# A nanobody against a fungal RlpA-like barrel

The target was an RlpA-like double-psi beta-barrel domain from a Helotiales fungus. The site comprised a loop carrying P38 and Y39, neighbouring K42, a strand running from T92 to F95, and Y69 to one side.

Target sequence: MTYYEAGLGACGLTNNGTTDKVVALPHVLMGPLSNTNPYCGKTITIKCPSTGKTTTATVVDKCMGCNDYAIDLSNAAFLDLDELAIGRTNATWWFN

Starting nanobody: QVQLQESGGGLVQAGSSLRLACAATGSILSYVPMGWYRQAPGKQRGMVAIIRDDGKLFYADSVKGRFTISRDNAKNTVYLQMNSLKPEDTATYYCHALFNIEEDGDIIVGGYWGQGTQVTVSS

Predicted starting complex, target first:
């Protein structure tokens, strides 16, 4: 997992990444649609194995630079799991 | 291992119907959105119909009123009933899904595409 500055996302919503627990999923998994994407509004649970912490986030965006199953979190969601200074760490996640 | 297998494609005349099936096999904990995309030669792959685990349905405008997606949870299968077929519906139809799966005692998500089934509609 990494983090990004949330704003206007592919789901057509604007989010404040400091307060909102939101996530961008890999574009290959979400498919080509934007505002009507069937994954928009789904919630996921994220586990950080190195810290043992978990959080939840709402899918609001596509991550065009994410490979495989890598996810891009708002600062609010990432900070539940690890420090921003780490930049990138491992995560597992699944739909609720 | 999770696999998606499409069936039900073929060559039909315009105005005819076909029913596509996509069967999922393997160690699946739960469904997430599952559905159908299509790609004609020289075009980008586009969404046709998707059914969410909560039953919410999504259709491309070009197929609304003609195609119906449905799901049989007992068989891990989604169906696409295609009525009033037009030559413009000619494409390779692909099944796609995200599933929650179990791997080494953990829950993870996996994304899967079928190999595709050809639908050809003659005038």
């Amino acid at each position: 997992m990494t983090y990004y500055e949330a704003g206007l996302g592919a789901c057509g919503l604007t989010n404040n990444g400091t307060t909102d627990k939101v996530v961008a999923l890999p574009h290959v998994l979400m498919g080509p649609l934007s505002n009507t994407n069937p994954y928009c509004g789904k919630t996921i649970t994220i586990k950080c194995p190195s810290t043992g912490k978990t959080t939840t986030a709402t899918v609001v965006d596509k991550c065009m630079g994410c490979n495989d199953y890598a996810i891009d979190l708002s600062n609010a969601a990432f900070l539940d799991l690890d420090e921003l200074a780490i930049g990138r760490t491992n995560a597992t996640w699944w739909f609720n | 291992q999770v696999q998606l297998q499409e069936s039900g494609g073929g060559l039909v005349q315009a105005g005819s119907s076909l029913r596509l099936a996509c069967a999922a096999t393997g160690s699946i904990l739960s469904y997430v959105p599952m559905g159908w995309y299509r790609q004609a030669p020289g075009k980008q792959r586009g969404m046709v119909a998707i059914i969410r685990d909560d039953g919410k349905l999504f259709y491309a405008d070009s197929v609304k009123g003609r195609f119906t997606i449905s799901r049989d949870n007992a068989k891990n299968t989604v169906y696409l009933q295609m009525n009033s077929l037009k030559p413009e519906d000619t494409a390779t139809y692909y099944c796609h899904a995200l599933f929650n799966i179990e791997e080494d005692g953990d829950i993870i998500v996996g994304g899967y595409w079928g190999q595709g089934t050809q639908v050809t509609v003659s005038s």

Residues are numbered sequentially along each chain, without an antibody numbering scheme. All structures and binding outcomes here were computed, and none was measured.

## The P38 loop and the F95 surface

The first variant combined I50F in CDR2 with L98V in CDR3, and its grip on the target was predicted to tighten. F50 still rested on target P38, and the smaller V98 still reached target L29, Y39 and F95. Unchanged partners left the gain unexplained, but both mutations were carried forward.

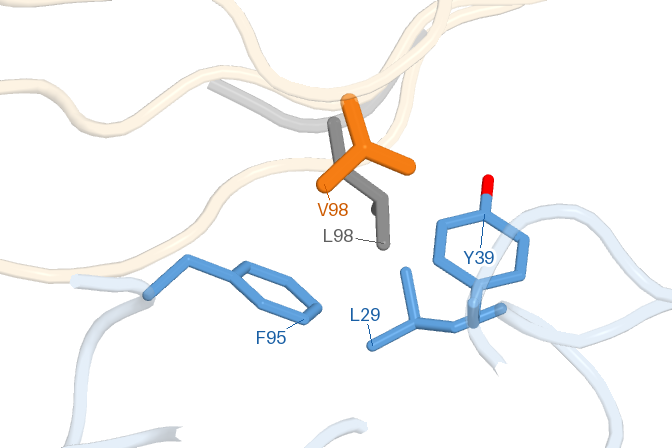
L98V beside target L29, Y39 and F95, with the old side chain gray, the new one orange and the target's residues blue. Dashes in these pictures mark polar contacts in a single prediction; the discussion ignores those that don't recur across predictions.

L29F in the binder's CDR1, with G111L in CDR3, made a looser binder in the prediction than the best design so far. Binder L29 had made no consistent contact, while G111 had hydrogen-bonded through its backbone to target Y69. The variant could not be placed reliably, so the cause stayed unclear.

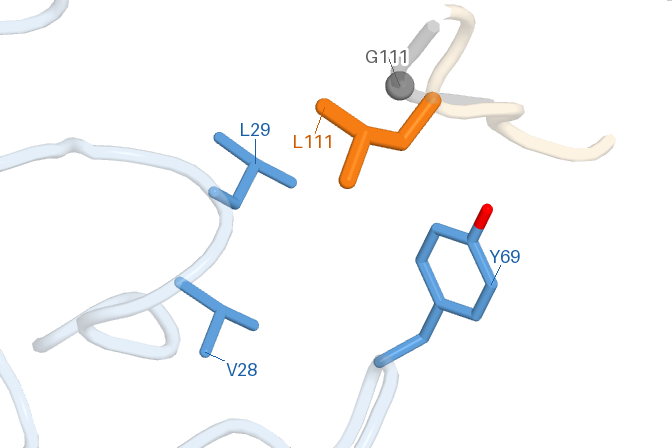
G111L near target V28, L29 and Y69.

P33F in CDR1 seemed to leave predicted affinity intact. The ring added target K42 and F95 to the proline's partners, P38 and Y39, while framework M47 lost target L33. Wider contact brought no net benefit, and the proline stayed.

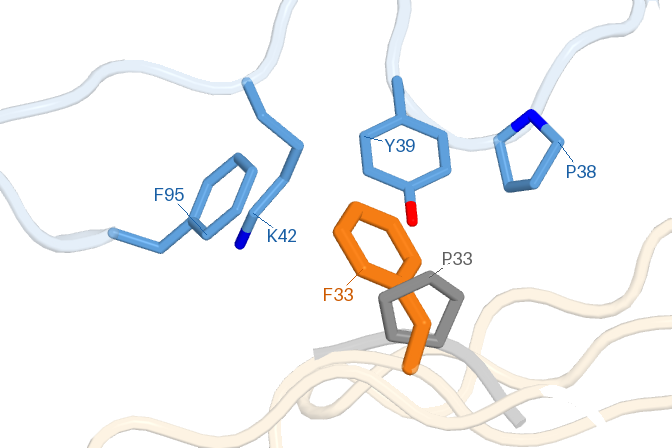
P33F among target P38, Y39, K42 and F95.

With F50I, F58Y, G110R and G111L together, the modelled grip tightened. The restored I50 kept target P38, and Y58 in CDR2 extended from P38 to target T36 and N37, a polar stretch that should suit a hydroxyl. R110 lay against target Y69, L111 kept the backbone hydrogen bond, and binder D106 gained a salt bridge to target K47. No mutation could be credited alone, though leucine was evidently acceptable at 111. This became the best design so far.

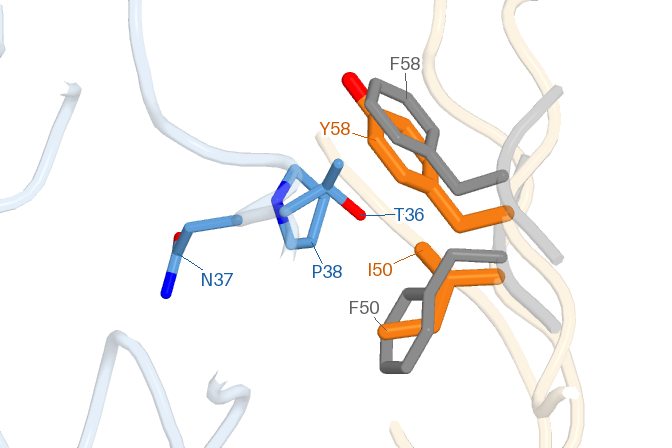
F58Y and F50I beside target T36, N37 and P38.

## CDR3 along the target strand

I50M with N100Q yielded a looser predicted binder. Q100 in CDR3 preserved the asparagine's contacts with target W94 and F95, including the hydrogen bond to the F95 backbone. Flexible M50, however, lost its hold on target P38, and binder V98 left F95. Either loss may have mattered.

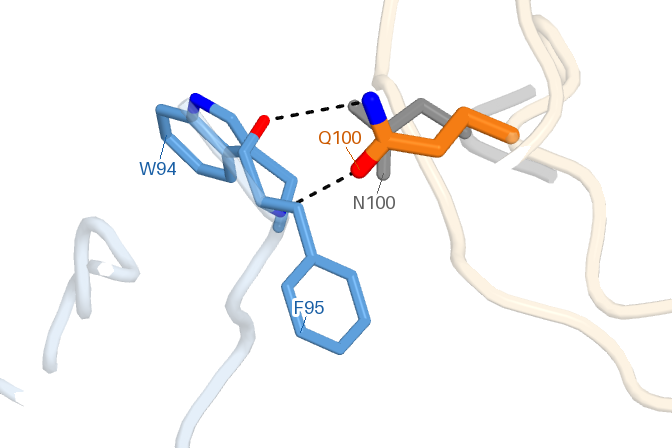
N100Q beside target W94 and F95.

I108T appeared to leave computed affinity unchanged and was not kept. The isoleucine had leaned on target T92, whereas threonine only grazed target W93 and W94, suggesting that this CDR3 side chain contributed little.

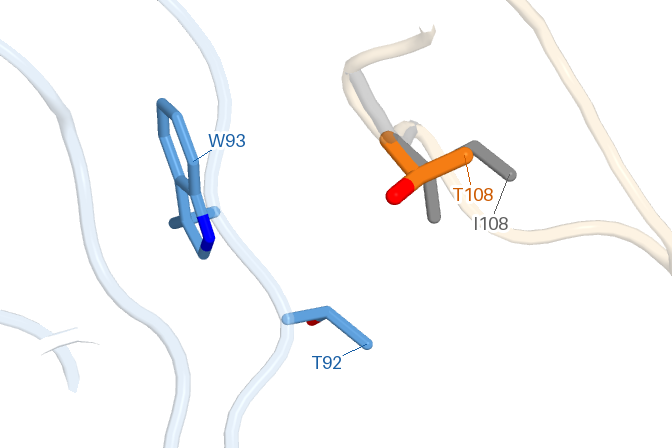
I108T near target T92 and W93.

For P33W with V109W, the predicted grip loosened sharply, and no dependable binding mode emerged. Binder P33 had touched target Y39, while V109 had paired backbone to backbone with target W93 and nestled against W93 and F95. Tryptophan may have crowded either spot.

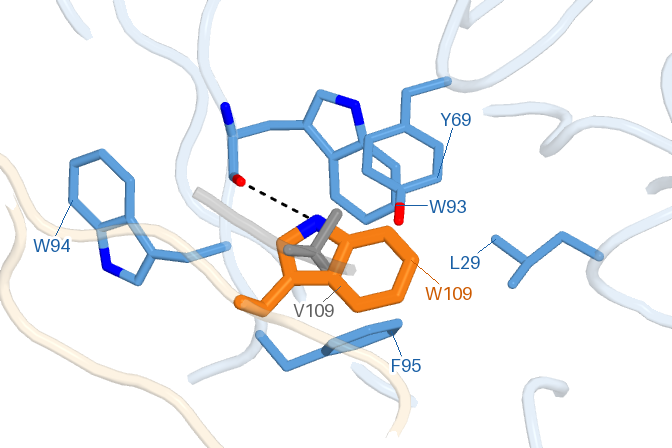
V109W with target L29, Y69, W93, W94 and F95.

## Around target Y39

P33T alone made a far tighter binder in the model. Threonine kept the proline's contact with target Y39 and added a hydrogen bond, which proline, lacking both a hydroxyl and a backbone NH, cannot donate. A compact polar partner for the tyrosine plausibly explained the gain, and this became the best design so far.

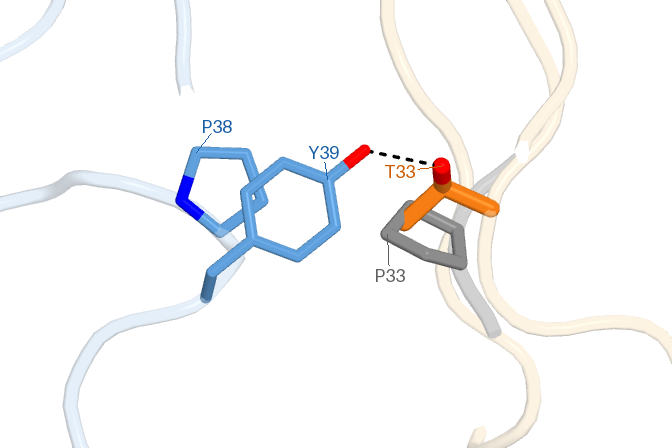
P33T beside target P38 and Y39.

V98T with I107F, both in CDR3, seemed to diminish predicted affinity. T98 kept target Y39 and F95 and also hydrogen-bonded to Y39, while F107 replaced isoleucine against target W94. Burying a hydroxyl between aromatic rings may have cost more than the bond returned, although F107 could equally have been responsible.

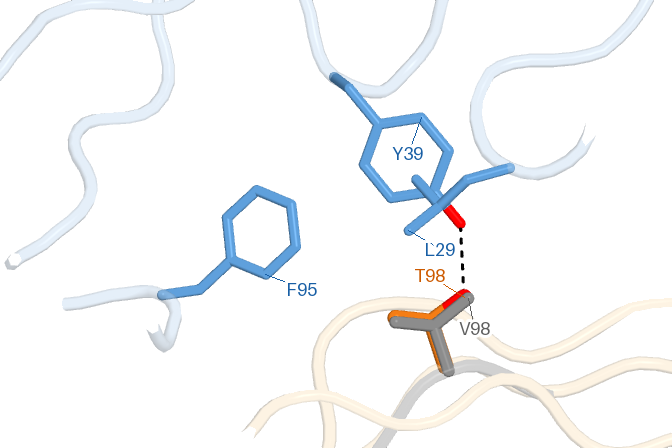
V98T among target L29, Y39 and F95.

## CDR2 and the rim of the site

With I50W and Y58M, the computed grip loosened. W50 still met target P38, but M58 retained only T36 of the tyrosine's target partners, L33, T36 and P38. Binder L111 also lost its packing against target Y69. The rearrangement around P38 may have seated the nanobody less well.

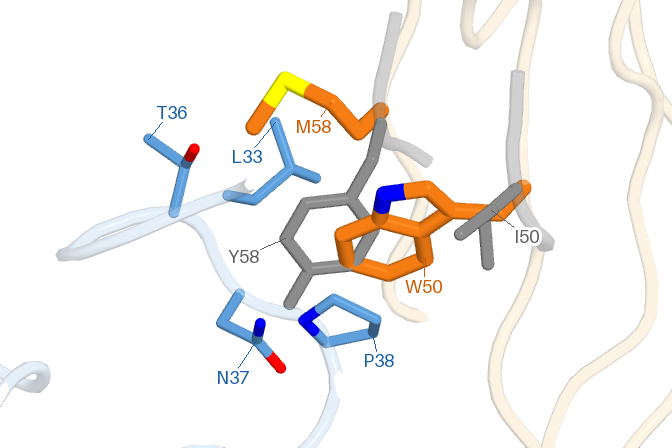
Y58M and I50W beside target L33, T36, N37 and P38.

R52Y in CDR2 with R110K in CDR3 gave a much looser predicted binder. Y52 removed a positive charge near target K42 and hydrogen-bonded to the backbone of target Y39 as well as P38, which looked favourable. Yet binder I50 lost P38, and K110 scarcely reached target Y69. Arginine's flat guanidinium may suit that ring better than lysine does.

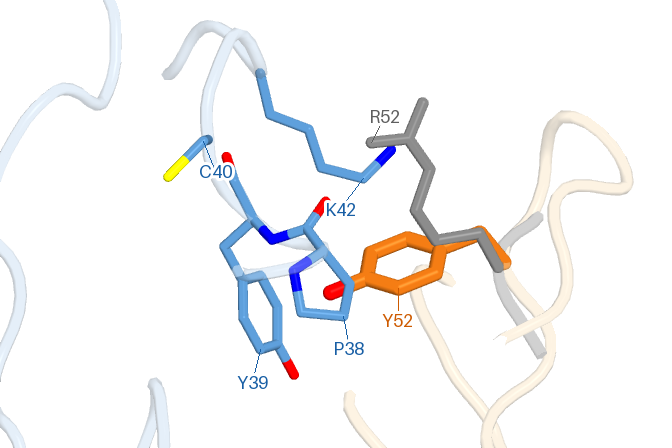
R52Y with target P38, Y39, C40 and K42.

D106T in CDR3 appeared to leave modelled affinity intact and was not adopted. It traded the salt bridge with target K47 for contact with target T92. Such ion pairs often yield little when exposed to water, and this one seemed replaceable.

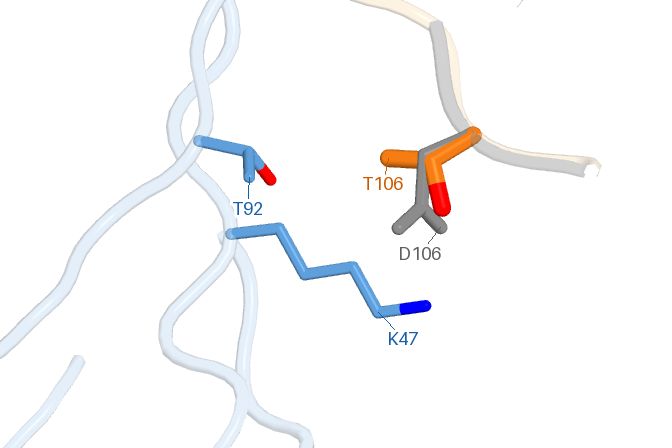
D106T near target K47 and T92.

Under T33P, I50T, N100G and I107L, the predicted grip loosened greatly, with no trustworthy pose. The mutations removed the side chains that had hydrogen-bonded to target Y39 and the F95 backbone, and altered those facing target P38 and W94. Undoing P33T probably contributed, given its earlier effect alone.

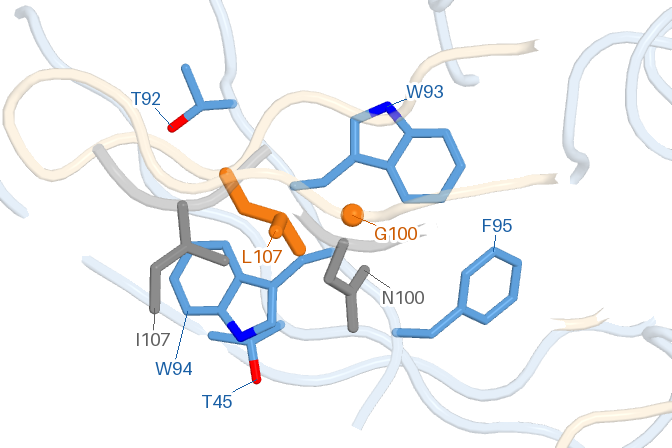
I107L and N100G, laid onto the earlier design's pose, near target T92, W93, W94 and F95.

T33Y, Y58F, I107M and I108R together made a far looser binder in the prediction. Y33 still hydrogen-bonded to target Y39, so that bond alone did not secure the interface. M107 and R108 kept target W94 and T92, respectively, but F58 lost target L33 and T36, and framework M47 also lost L33. The cost could not be assigned to one mutation.

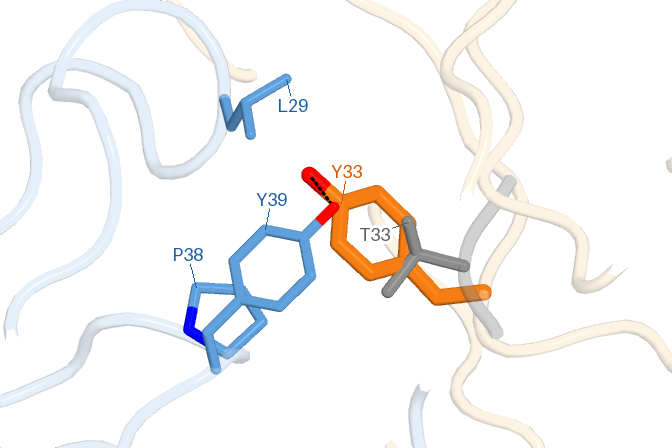
T33Y beside target L29, P38 and Y39.

R52F, Y58M, D106W and R110L seemed to diminish computed affinity severely. F52 gave up the hydrogen bond to the target P38 backbone, M58 lost target T36, and W106 exchanged its salt bridge for packing on target K47, P49 and T92. L110 stayed against target Y69. As with Y52, binder I50 lost P38, hinting that a ring at 52 displaced it.

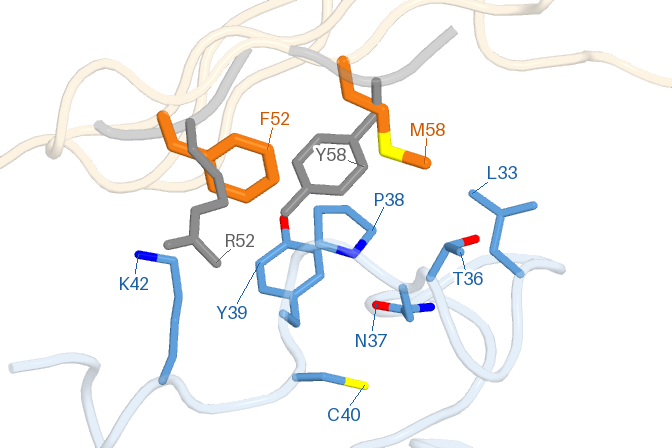
R52F and Y58M along target L33, T36, P38, Y39 and K42.

## Target K42 and the adjoining loop

With R52E, Y58T, V98L and R110V, the modelled grip loosened. E52 turned a like-charge pairing with target K42 into a salt bridge, but lost the hydrogen bond to the target P38 backbone. L98 kept target Y39 and F95, while the short T58 and V110 only skimmed the loop and target Y69, respectively. Those losses apparently outweighed any electrostatic gain.

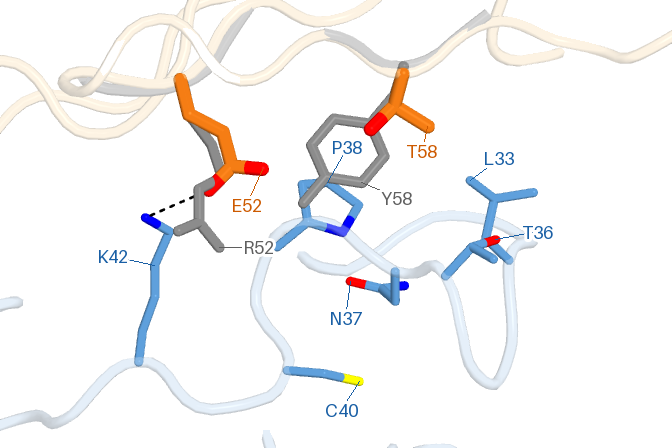
R52E and Y58T near target L33, T36, P38 and K42.

V32W in CDR1 with D53E in CDR2 produced a much looser predicted binder. W32 kept target K42 and F95 but lost Y39, as did binder V98. E53 failed to form the aspartate's salt bridge with K42. The bulky indole may have wedged this part of the interface apart.

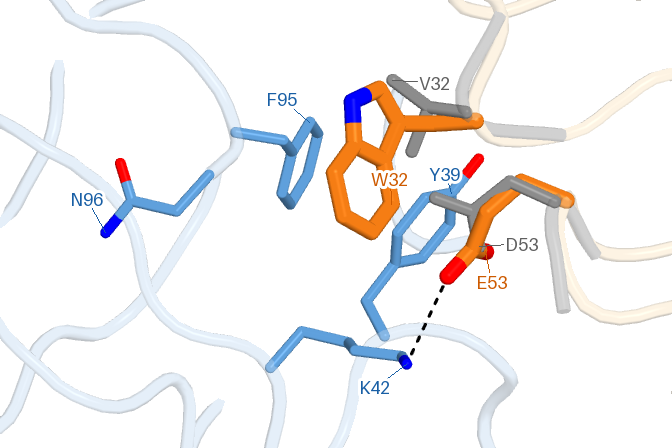
V32W and D53E with target Y39, K42, F95 and N96.

D53E with Y58I appeared to leave predicted affinity intact and was not kept. Here E53 did bridge to target K42, pointing to V32W as the likelier cause of the previous loss. I58 touched only target P38, so the tyrosine's wider reach was apparently dispensable in this setting.

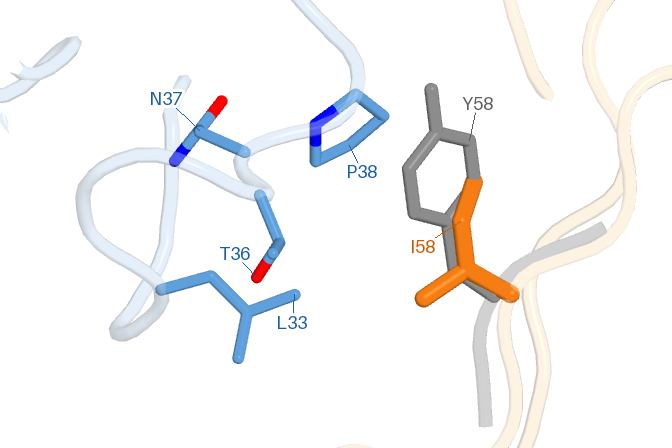
Y58I beside target L33, T36, N37 and P38.

With I50L, the computed grip neither tightened nor loosened, and isoleucine stayed. Leucine only brushed target P38, suggesting that close contact from position 50 was not essential by itself.

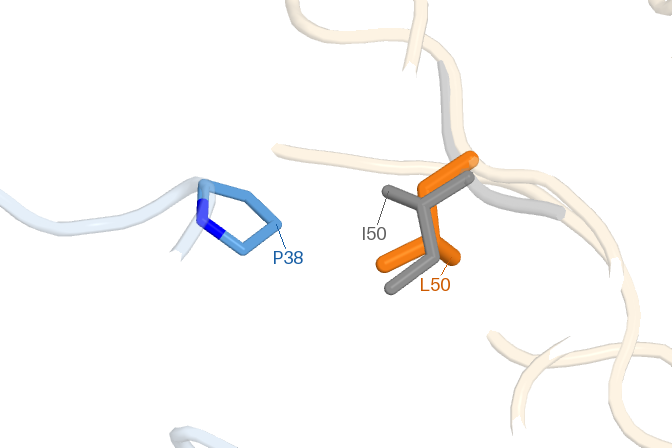
I50L beside target P38.

## The assembled interface

The best design overall carried P33T, F58Y, L98V, G110R and G111L. It was predicted to bind far better than the starting nanobody, with moderate confidence in the modelled interface.

Final sequence: QVQLQESGGGLVQAGSSLRLACAATGSILSYVTMGWYRQAPGKQRGMVAIIRDDGKLYYADSVKGRFTISRDNAKNTVYLQMNSLKPEDTATYYCHAVFNIEEDGDIIVRLYWGQGTQVTVSS

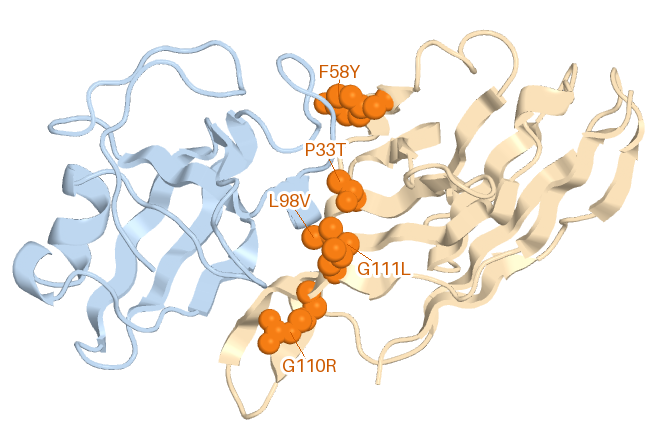
The whole final complex, with the target pale blue, the binder pale orange and the side chains that differ from the start as orange spheres.

The predictions favoured compact side chains around target Y39 and F95. The clearest preference, and the only gain traced to one mutation, was threonine at binder position 33, hydrogen-bonded to Y39. Small hydrophobic valines served at 32, 98 and 109, with the 109 backbone paired to target W93 and N100 bonded to the F95 backbone.

Around target P38, the favoured binder residues were isoleucine or leucine at 50, arginine at 52 to bond with the backbone, and tyrosine at 58, although isoleucine was tolerated there. An acid at 53 complemented target K42, while R110 and L111 covered target Y69. Positions 106 and 108 each accepted threonine.

The models argued against tryptophan at 32, 33, 50 or 109, a hydroxyl at 98, and replacing R52 or R110. Those warnings all came from combined mutations, so each remains less certain than the preference for T33.